Student: I'd like to start with an isoleucine on this target. It sits in a loop, an oily side chain right beside a glycine and an acid. The target is the putative 2'-deoxynucleoside 5'-phosphate N-hydrolase 1 from a candidate-phyla bacterium, possibly just one domain of it, and the binder is a nanobody.

Target sequence: MKIYFAGSITGGRADQGLYLQIIEVLNHYGEVLTEHIGDSLLGDGGEESDVFSIFNRDVGWLESSDMVVAEVTQVSMGVGYELGIAEKLGKKVICLYRPQEKRISAMVLGNKAFTVLPYETIQDLQIIFEKELS

Starting nanobody: QVQLVESGGGLVQAGGSLRLSCAASGYTGIFAFMGWYRQAPGKERELVAGIGSGDRTTYYADSVKGRFTISRDNAKNTVYLQMNSLKPEDTAVYYCAAVDTKRSVKFYWGQGTQVTVSS

Here is the predicted structure of the unmutated complex.
């Protein structure tokens, strides 16, 4: 099973650690496709001027995946776009959020095509993924 | 075959220091992420510190901020954890982790090295 993981690029260093932990748990259920590991998002030397290659790679990963897991706590135009594509492709979509940080968009919470679930701990995610991915 | 070998663990008194090293072999290129997890008896394994390929992104658990410093040497495929002002609650098995993302996310794990901090 291939799992596309989406998260905010602007989520900061603290969220990178959280995303890594989520991705580690997901890796027990399948292959994870994601740009949210280490410095891979920006590349050294700022040479991502070829935005077309980045877009095509990420959309290609998304299209090849069996499902999507998104962390939606931080506002992200990119995650919103990826969720829209996933819905139109008929992918299974799980959206995860931390309820104490801020209001989550109605475009996510109100979308019946998505499974939208709150969590607080990695143990909460282990329970969620066992129910939703097994 | 990728192998991760940790070194630098041991017994130290509270307030002391240790430096952990982890060398990777059998891998061509630079890992997207390298880091250290730890597991104390009866607890779940936790991410302690991590560092990206370009040294631009570092992560530290709140319990170790200001005391631990992660660094890496990409030419040697080696990650280091400098642990200062050690406390008894830092006692755990420390595991090196390396993450490759060339095709999909792949985690590689070391065997672990024991760190024991006596009071």
């Amino acid at each position: 099973m291939k799992i596309y993981f989406a998260g905010s690029i602007t989520g900061g260093r603290a969220d990178q650690g959280l995303y890594l932990q989520i991705i580690e748990v997901l890796n027990h259920y399948g292959e994870v496709l994601t740009e949210h590991i280490g410095d891979s998002l920006l590349g050294d030397g700022g040479e991502e001027s070829d935005v077309f290659s980045i877009f095509n790679r990420d959309v290609g990963w998304l299209e090849s995946s069996d499902m999507v897991v998104a962390e939606v706590t931080q506002v992200s135009m990119g995650v919103g776009y990826e969720l829209g594509i996933a819905e139109k492709l008929g992918k299974k979509v799980i959206c995860l959020y931390r309820p104490q940080e801020k209001r989550i968009s109605a475009m996510v919470l109100g979308n019946k095509a998505f499974t939208v679930l709150p969590y607080e701990t990695i143990q909460d995610l282990q329970i969620i993924f066992e129910k939703e991915l097994s | 075959q990728v192998q991760l070998v940790e070194s630098g663990g041991g017994l130290v008194q509270a307030g002391g220091s240790l430096r952990l090293s982890c060398a990777a072999s059998g891998y061509t290129g630079i890992f997207a992420f390298m880091g250290w997890y730890r597991q104390a008896p009866g607890k779940e394994r936790e991410l302690v510190a991590g560092i990206g390929s370009g040294d631009r992104t570092t992560y530290y658990a709140d319990s170790v901020k200001g005391r631990f410093t992660i660094s890496r040497d990409n030419a040697k495929n080696t990650v280091y954890l400098q642990m200062n002002s050690l406390k008894p609650e830092d006692t755990a098995v420390y595991y090196c982790a390396a993450v490759d993302t060339k095709r999909s996310v792949k985690f590689y794990w070391g065997q672990g090295t024991q760190v024991t901090v006596s009071s």

Tutor: That is Ile37, followed by Gly38 and Asp39. In the starting model, three residues of the nanobody's CDR3 rest against it: Val99, Thr101 and Val105. Nearby, Phe107 covers Leu20 and Glu24 on a target helix, and Val105 pairs backbone to backbone with Val32 on a strand. Numbers simply count along each chain, not by an antibody scheme. Everything here, structures and binding effects alike, is computed; nothing has been measured in a laboratory.

Student: The starting design is our first reference, then. Take Y59H. Tyr59, in the binder's CDR2, touches the target's Gly17. What does histidine do?

Tutor: It is expected to hurt, so the reference stays. His59 still touches Gly17, so the contacts don't explain the loss.

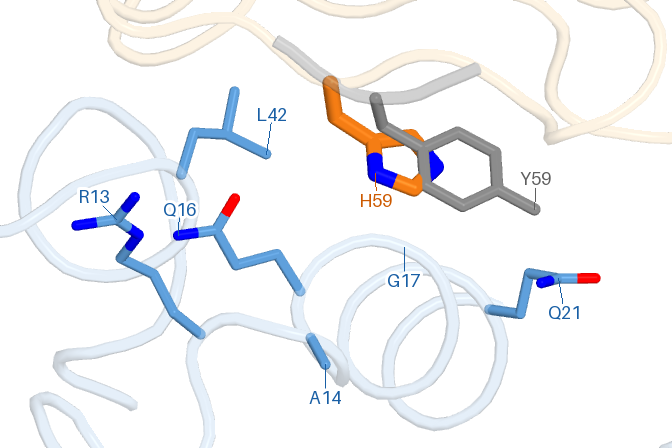
Close-up of Y59H, with the old side chain gray, the new one orange and the target's residues, including Gln16 and Gly17, blue. Throughout, dashed lines are the polar contacts of just the one model drawn; the text goes by what most predictions agree on, which may be fewer bonds.

Student: Next, D55P, also in CDR2. Asp55 has no steady contact with the target.

Tutor: This mutation is predicted to be harmless, neither gain nor loss, and the reference is kept. Pro55 makes no steady contact either, which probably accounts for the small effect. Elsewhere, the binder's Leu47 picks up Gly17 and Phe107 picks up Ile23.

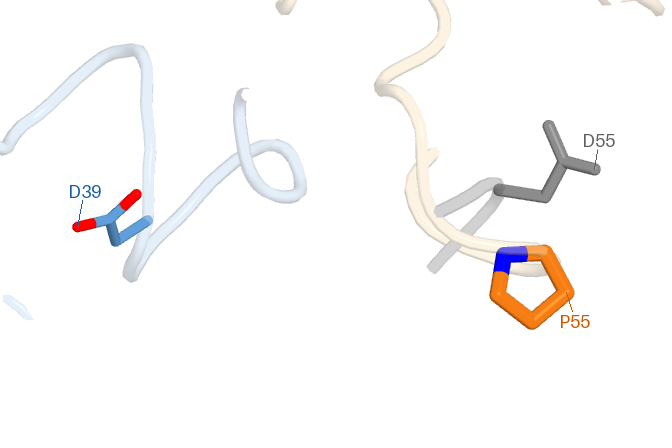
Close-up of D55P, with the target's Asp39 drawn.

Student: What about G52R? Gly52 is another CDR2 residue without a steady contact, and arginine is long and charged.

Tutor: The variant is inferior by the score, and the reference remains. The nanobody is modelled in a different position, where Arg52 lies against the target's Leu117. Perhaps so large a charged side chain doesn't fit the original arrangement.

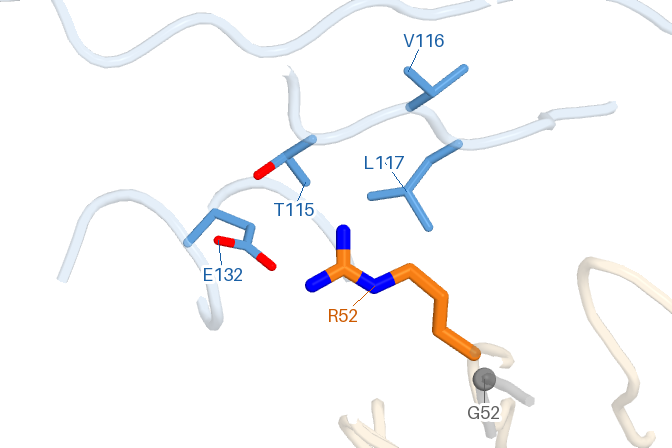
Close-up of G52R, with the old binder laid onto the new pose and target residues Leu117 and Glu132 among those drawn.

Student: Now CDR3. R103K replaces Arg103, which only grazes the target's Leu33 and Trp61.

Tutor: No real change is predicted, so the reference holds. Lys103 grazes the same two residues. It keeps the positive charge, a likely reason for the similar result.

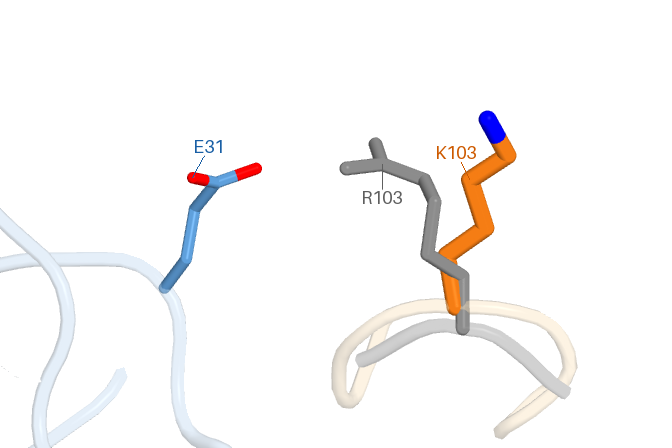
Close-up of R103K, with the target's Glu31 drawn.

Student: And R103Y, which gives up that charge for an aromatic ring?

Tutor: Also predicted to be harmless, with the reference unchanged. Tyr103 still brushes Leu33 but not Trp61, while Leu47 gains Gly17. With contact this light, the side chain's identity may matter little.

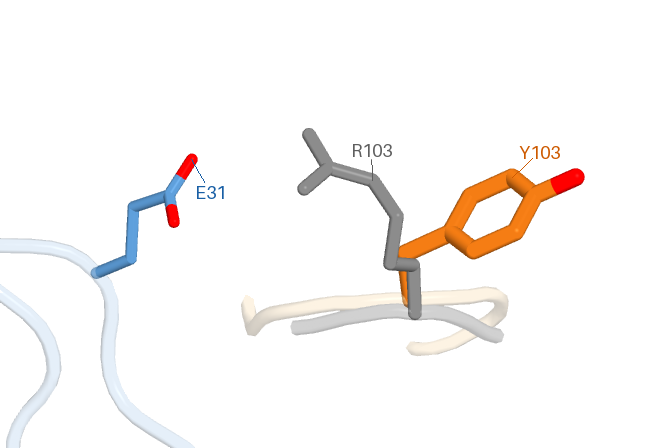
Close-up of R103Y, with the target's Glu31 drawn.

Student: Here is a double variant, T57V with F107H. Thr57 in CDR2 touches the target's Gln16, and Phe107 in CDR3 covers Leu20 and Glu24.

Tutor: Together they are predicted to be very harmful, and the reference stands. The model no longer settles on a reliable way of docking, so there are no new contacts to interpret. Histidine is more polar than phenylalanine and may suit Leu20 less well, but the pair can't tell us which mutation did the damage.

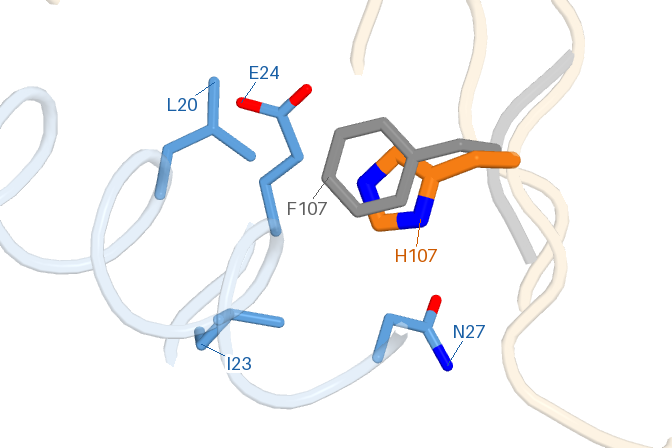
Close-up of F107H, with the variant laid onto the earlier design's pose and target residues Leu20, Ile23, Glu24 and Asn27 drawn.

Student: Another pair: G54N and S104I. Gly54 in CDR2 lightly meets the target's Asp44, and Ser104 in CDR3 hydrogen-bonds to Glu31.

Tutor: The combination is expected to hurt, so we keep the reference. Asn54 has no steady contact. Ile104 rests against Glu31 and Leu33, and Val99 lets go of Ile37. Isoleucine's side chain can't replace serine's hydrogen bond to an acid, which may contribute, though the two mutations weren't separated.

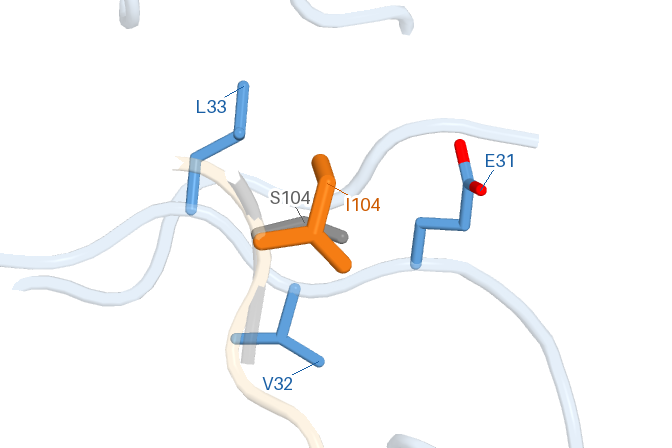
Close-up of S104I, with target residues Glu31, Val32 and Leu33 drawn.

Student: Back to Tyr59 and its contact with Gly17. What if it becomes glutamine, Y59Q?

Tutor: By the score, this one is inferior to the reference, which carries on. Gln59 touches Gln16 instead of Gly17, and Phe107 adds Ile23. Losing the tyrosine ring might matter, but the contacts give no clear cause.

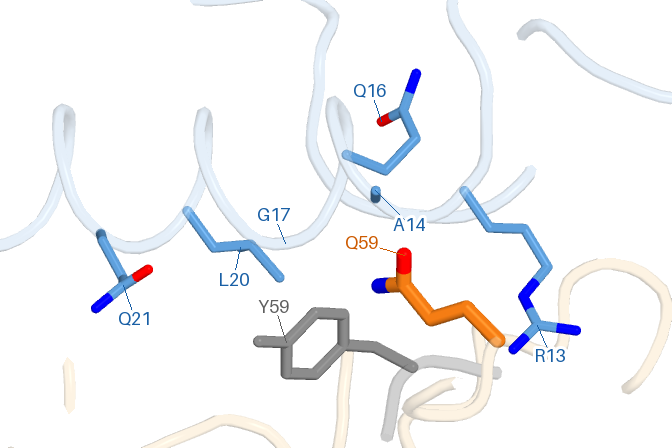
Close-up of Y59Q, with target residues including Gln16, Gly17 and Leu20 drawn.

Student: In CDR1, F33V shrinks Phe33, which lies on the target's Leu20.

Tutor: That mutation is predicted to be helpful, and the variant becomes the new reference. Val33 touches Ile37 instead of Leu20. Around it, Glu44 hydrogen-bonds to Gln126, Leu47 reaches Gly17, and Asp55 forms a salt bridge with Arg13. A smaller oily side chain may let the surrounding residues settle closer.

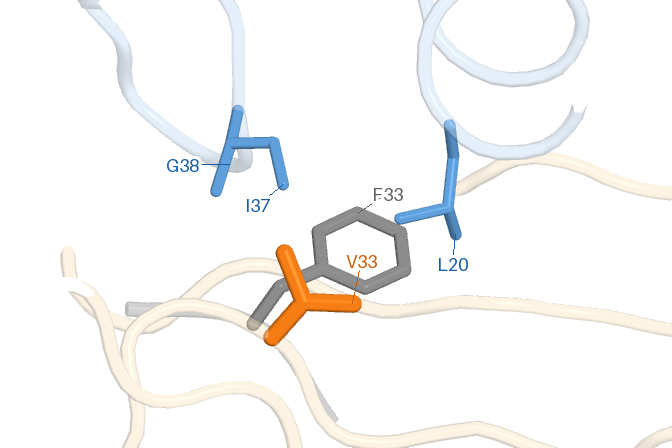
Close-up of F33V, with target residues Leu20, Ile37 and Gly38 drawn.

Student: From there, V33W comes with D55I. Val33 touches Ile37. Asp55 has its salt bridge with Arg13 and a backbone hydrogen bond to Asp39, though its negative charge also lies near that acid.

Tutor: The pair is far inferior by the score, so the reference keeps Val33 and Asp55. Trp33 hydrogen-bonds to Gln16 and covers Gln16 and Leu20, but Ile55 has no steady contact. Also gone are Glu44's bond to Gln126 and Leu47's contacts with Leu20 and Gln21. Isoleucine has no charge to offer Arg13, a plausible part of the loss, but the blame can't be divided.

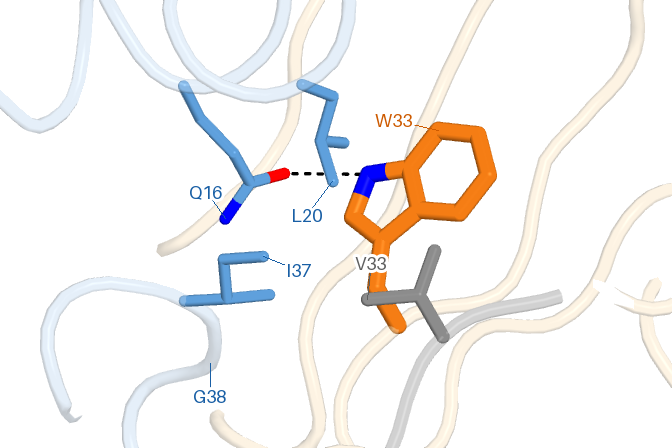
Close-up of V33W, with target residues Gln16, Leu20, Ile37 and Gly38 drawn.

Student: F107D now. In this reference, Phe107 covers Leu20, Ile23 and Glu24.

Tutor: It is predicted to be severely harmful, and the reference is retained. The model again finds no dependable docking. An acid is a poor match for two oily residues and another acid, which probably explains much of it.

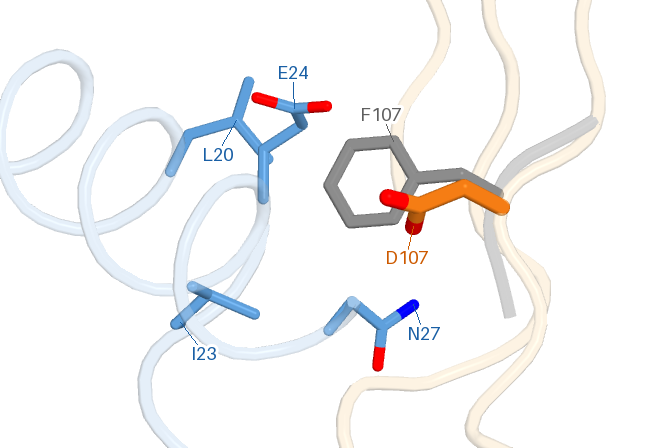
Close-up of F107D, with the variant laid onto the earlier design's pose and target residues Leu20, Ile23, Glu24 and Asn27 drawn.

Student: And G54S? Gly54's backbone hydrogen-bonds to Asp39.

Tutor: Serine is expected to help here, and G54S joins the reference. Ser54 keeps the backbone bond and adds one from its side chain to Asp39. Glycine has no side chain to do that, a likely source of the gain. It comes even though Asp55 loses both its salt bridge with Arg13 and its bond to Asp39.

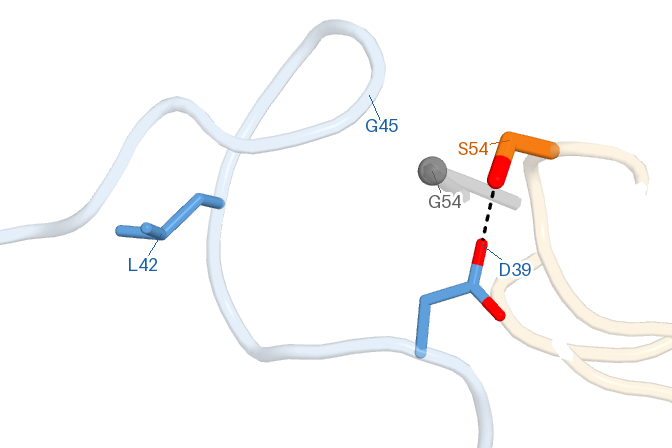
Close-up of G54S, with target residues Asp39, Leu42 and Gly45 drawn.

Student: V99S brings us back to the isoleucine we began with, since Val99 rests on Ile37.

Tutor: The variant is far inferior by the score, and the reference stays put. No trustworthy docking emerges. Serine is smaller and more polar than valine, so it probably gives Ile37 a weaker oily partner.

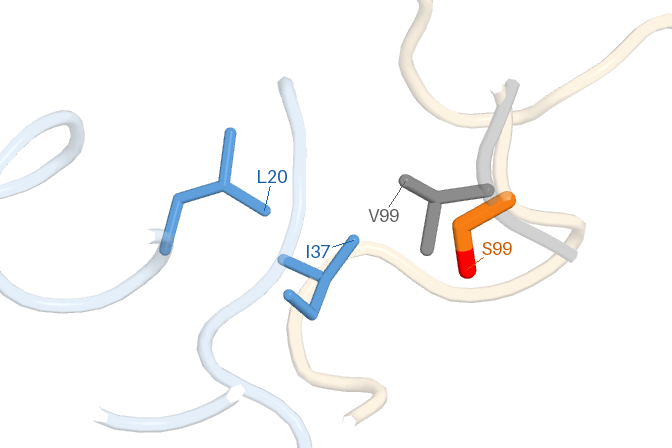
Close-up of V99S, with the variant laid onto the earlier design's pose and target residues Leu20 and Ile37 drawn.

Student: Then G52W with T101R. Gly52 only grazes Gly38 and Asp39, while Thr101 touches Ile37.

Tutor: Together they are predicted to be helpful, and both enter the reference. The nanobody shifts. Trp52 covers Gln16 and Leu20. Arg101's side chain hydrogen-bonds to the backbone of Thr34 and Ile37 and lies along Ile37, Gly38, Asp39 and Trp61, while its backbone pairs with Ser40. Tyr27 also bonds to Ser40, Ala32 meets Gly38, and Asp55 regains Arg13. Against that, Val33 leaves Ile37, Thr57 loses a bond to Asp39, and Arg101 sits near the like-charged Arg57. The larger side chains probably offer more contact, but the gain belongs to the pair.

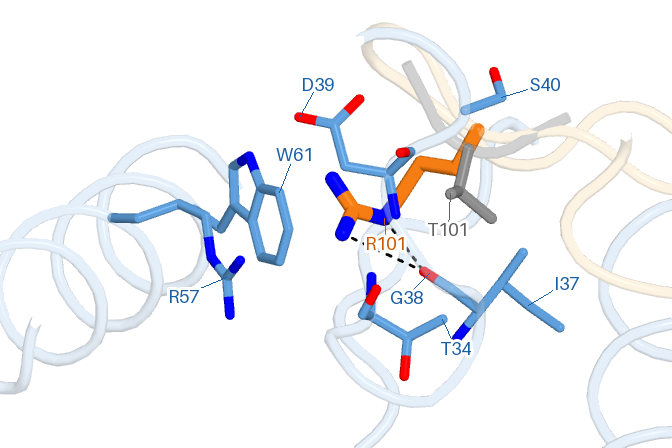
Close-up of T101R, with target residues including Thr34, Ile37, Asp39, Ser40, Arg57 and Trp61 drawn.

Student: Does Y59H behave the same on this new reference? Tyr59 still touches Gly17.

Tutor: This time it is predicted to be harmless, with no meaningful change, so the reference keeps tyrosine. His59 touches Gly17 as before. The same mutation hurt in the starting design, so its effect depends on the surroundings, in a way the contacts don't explain.

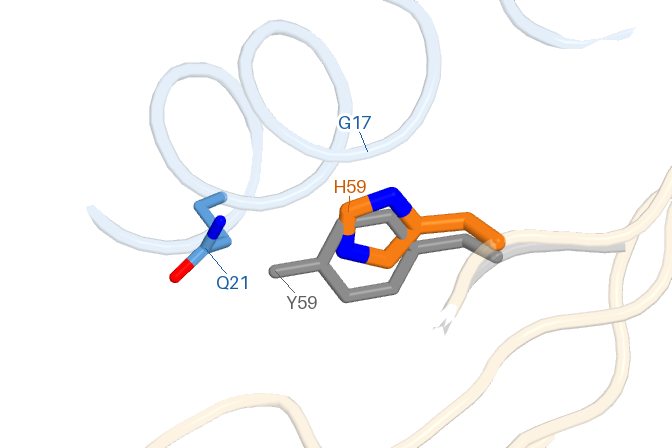
Close-up of Y59H on the later reference, with target residues Gly17 and Gln21 drawn.

Student: And V105F? Val105 nestles against Ile23, Val32 and Ile37, and its backbone bonds to Asn27 and Val32.

Tutor: It is expected to hurt badly, and the reference is unchanged. Phe105 touches Ile23, Thr34 and Leu41 and keeps the backbone pairing with Val32, but the nanobody shifts. Ser104 gains a bond to Glu31, while Tyr27 loses Ser40, Ala32 loses Gly38 and Thr57 loses Gln16. Phenylalanine is probably too bulky for valine's place.

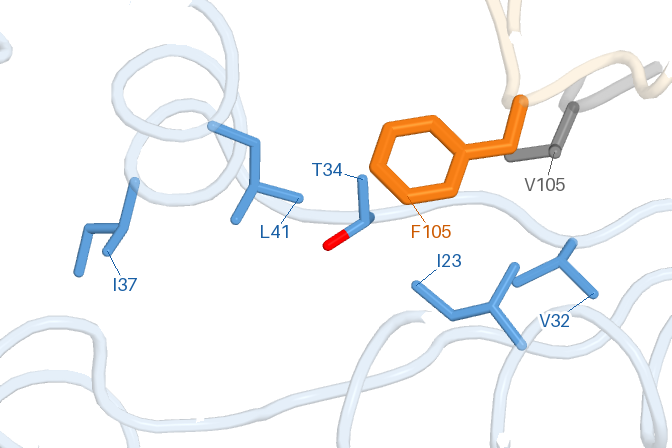
Close-up of V105F, with target residues Ile23, Val32, Thr34, Ile37 and Leu41 drawn.

Student: So which design comes out on top?

Tutor: The reference carrying F33V, G54S, G52W and T101R, predicted to be far better than the start.

Final design: QVQLVESGGGLVQAGGSLRLSCAASGYTGIFAVMGWYRQAPGKERELVAGIWSSDRTTYYADSVKGRFTISRDNAKNTVYLQMNSLKPEDTAVYYCAAVDRKRSVKFYWGQGTQVTVSS

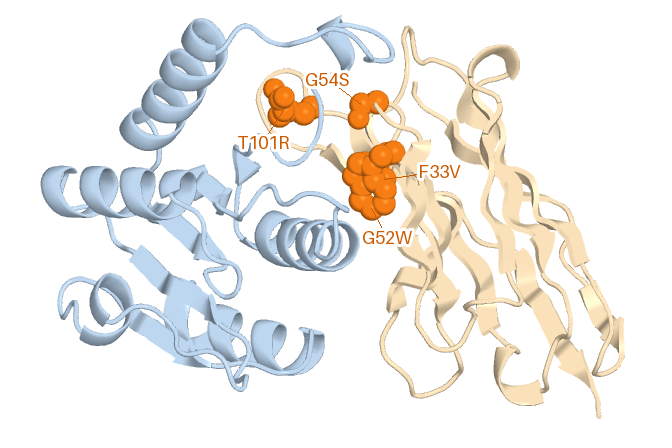
The whole final complex, with the target pale blue, the binder pale orange and the side chains that differ from the start shown as orange spheres.

Student: What does this target want from a binder, then?

Tutor: The predictions favor an oily CDR3 core. Keep valine at 99 against Ile37, and valine at 105 among Ile23, Val32 and Ile37; avoid serine at the first and phenylalanine at the second. Position 107 favors phenylalanine over Leu20, Ile23 and Glu24. Aspartate fails there, and histidine failed alongside T57V.

Around that core, position 33 favors valine over phenylalanine; tryptophan failed there, but only together with D55I. Serine at 54 suits Asp39. Tryptophan at 52 and arginine at 101 work as a pair, with their separate shares unknown, whereas arginine at 52 hurt in the starting design. Aspartate at 55 can pair with Arg13, though proline was harmless before that bridge formed. Tyrosine is the safe choice at 59, and 103 tolerates lysine or tyrosine, at least in the starting design.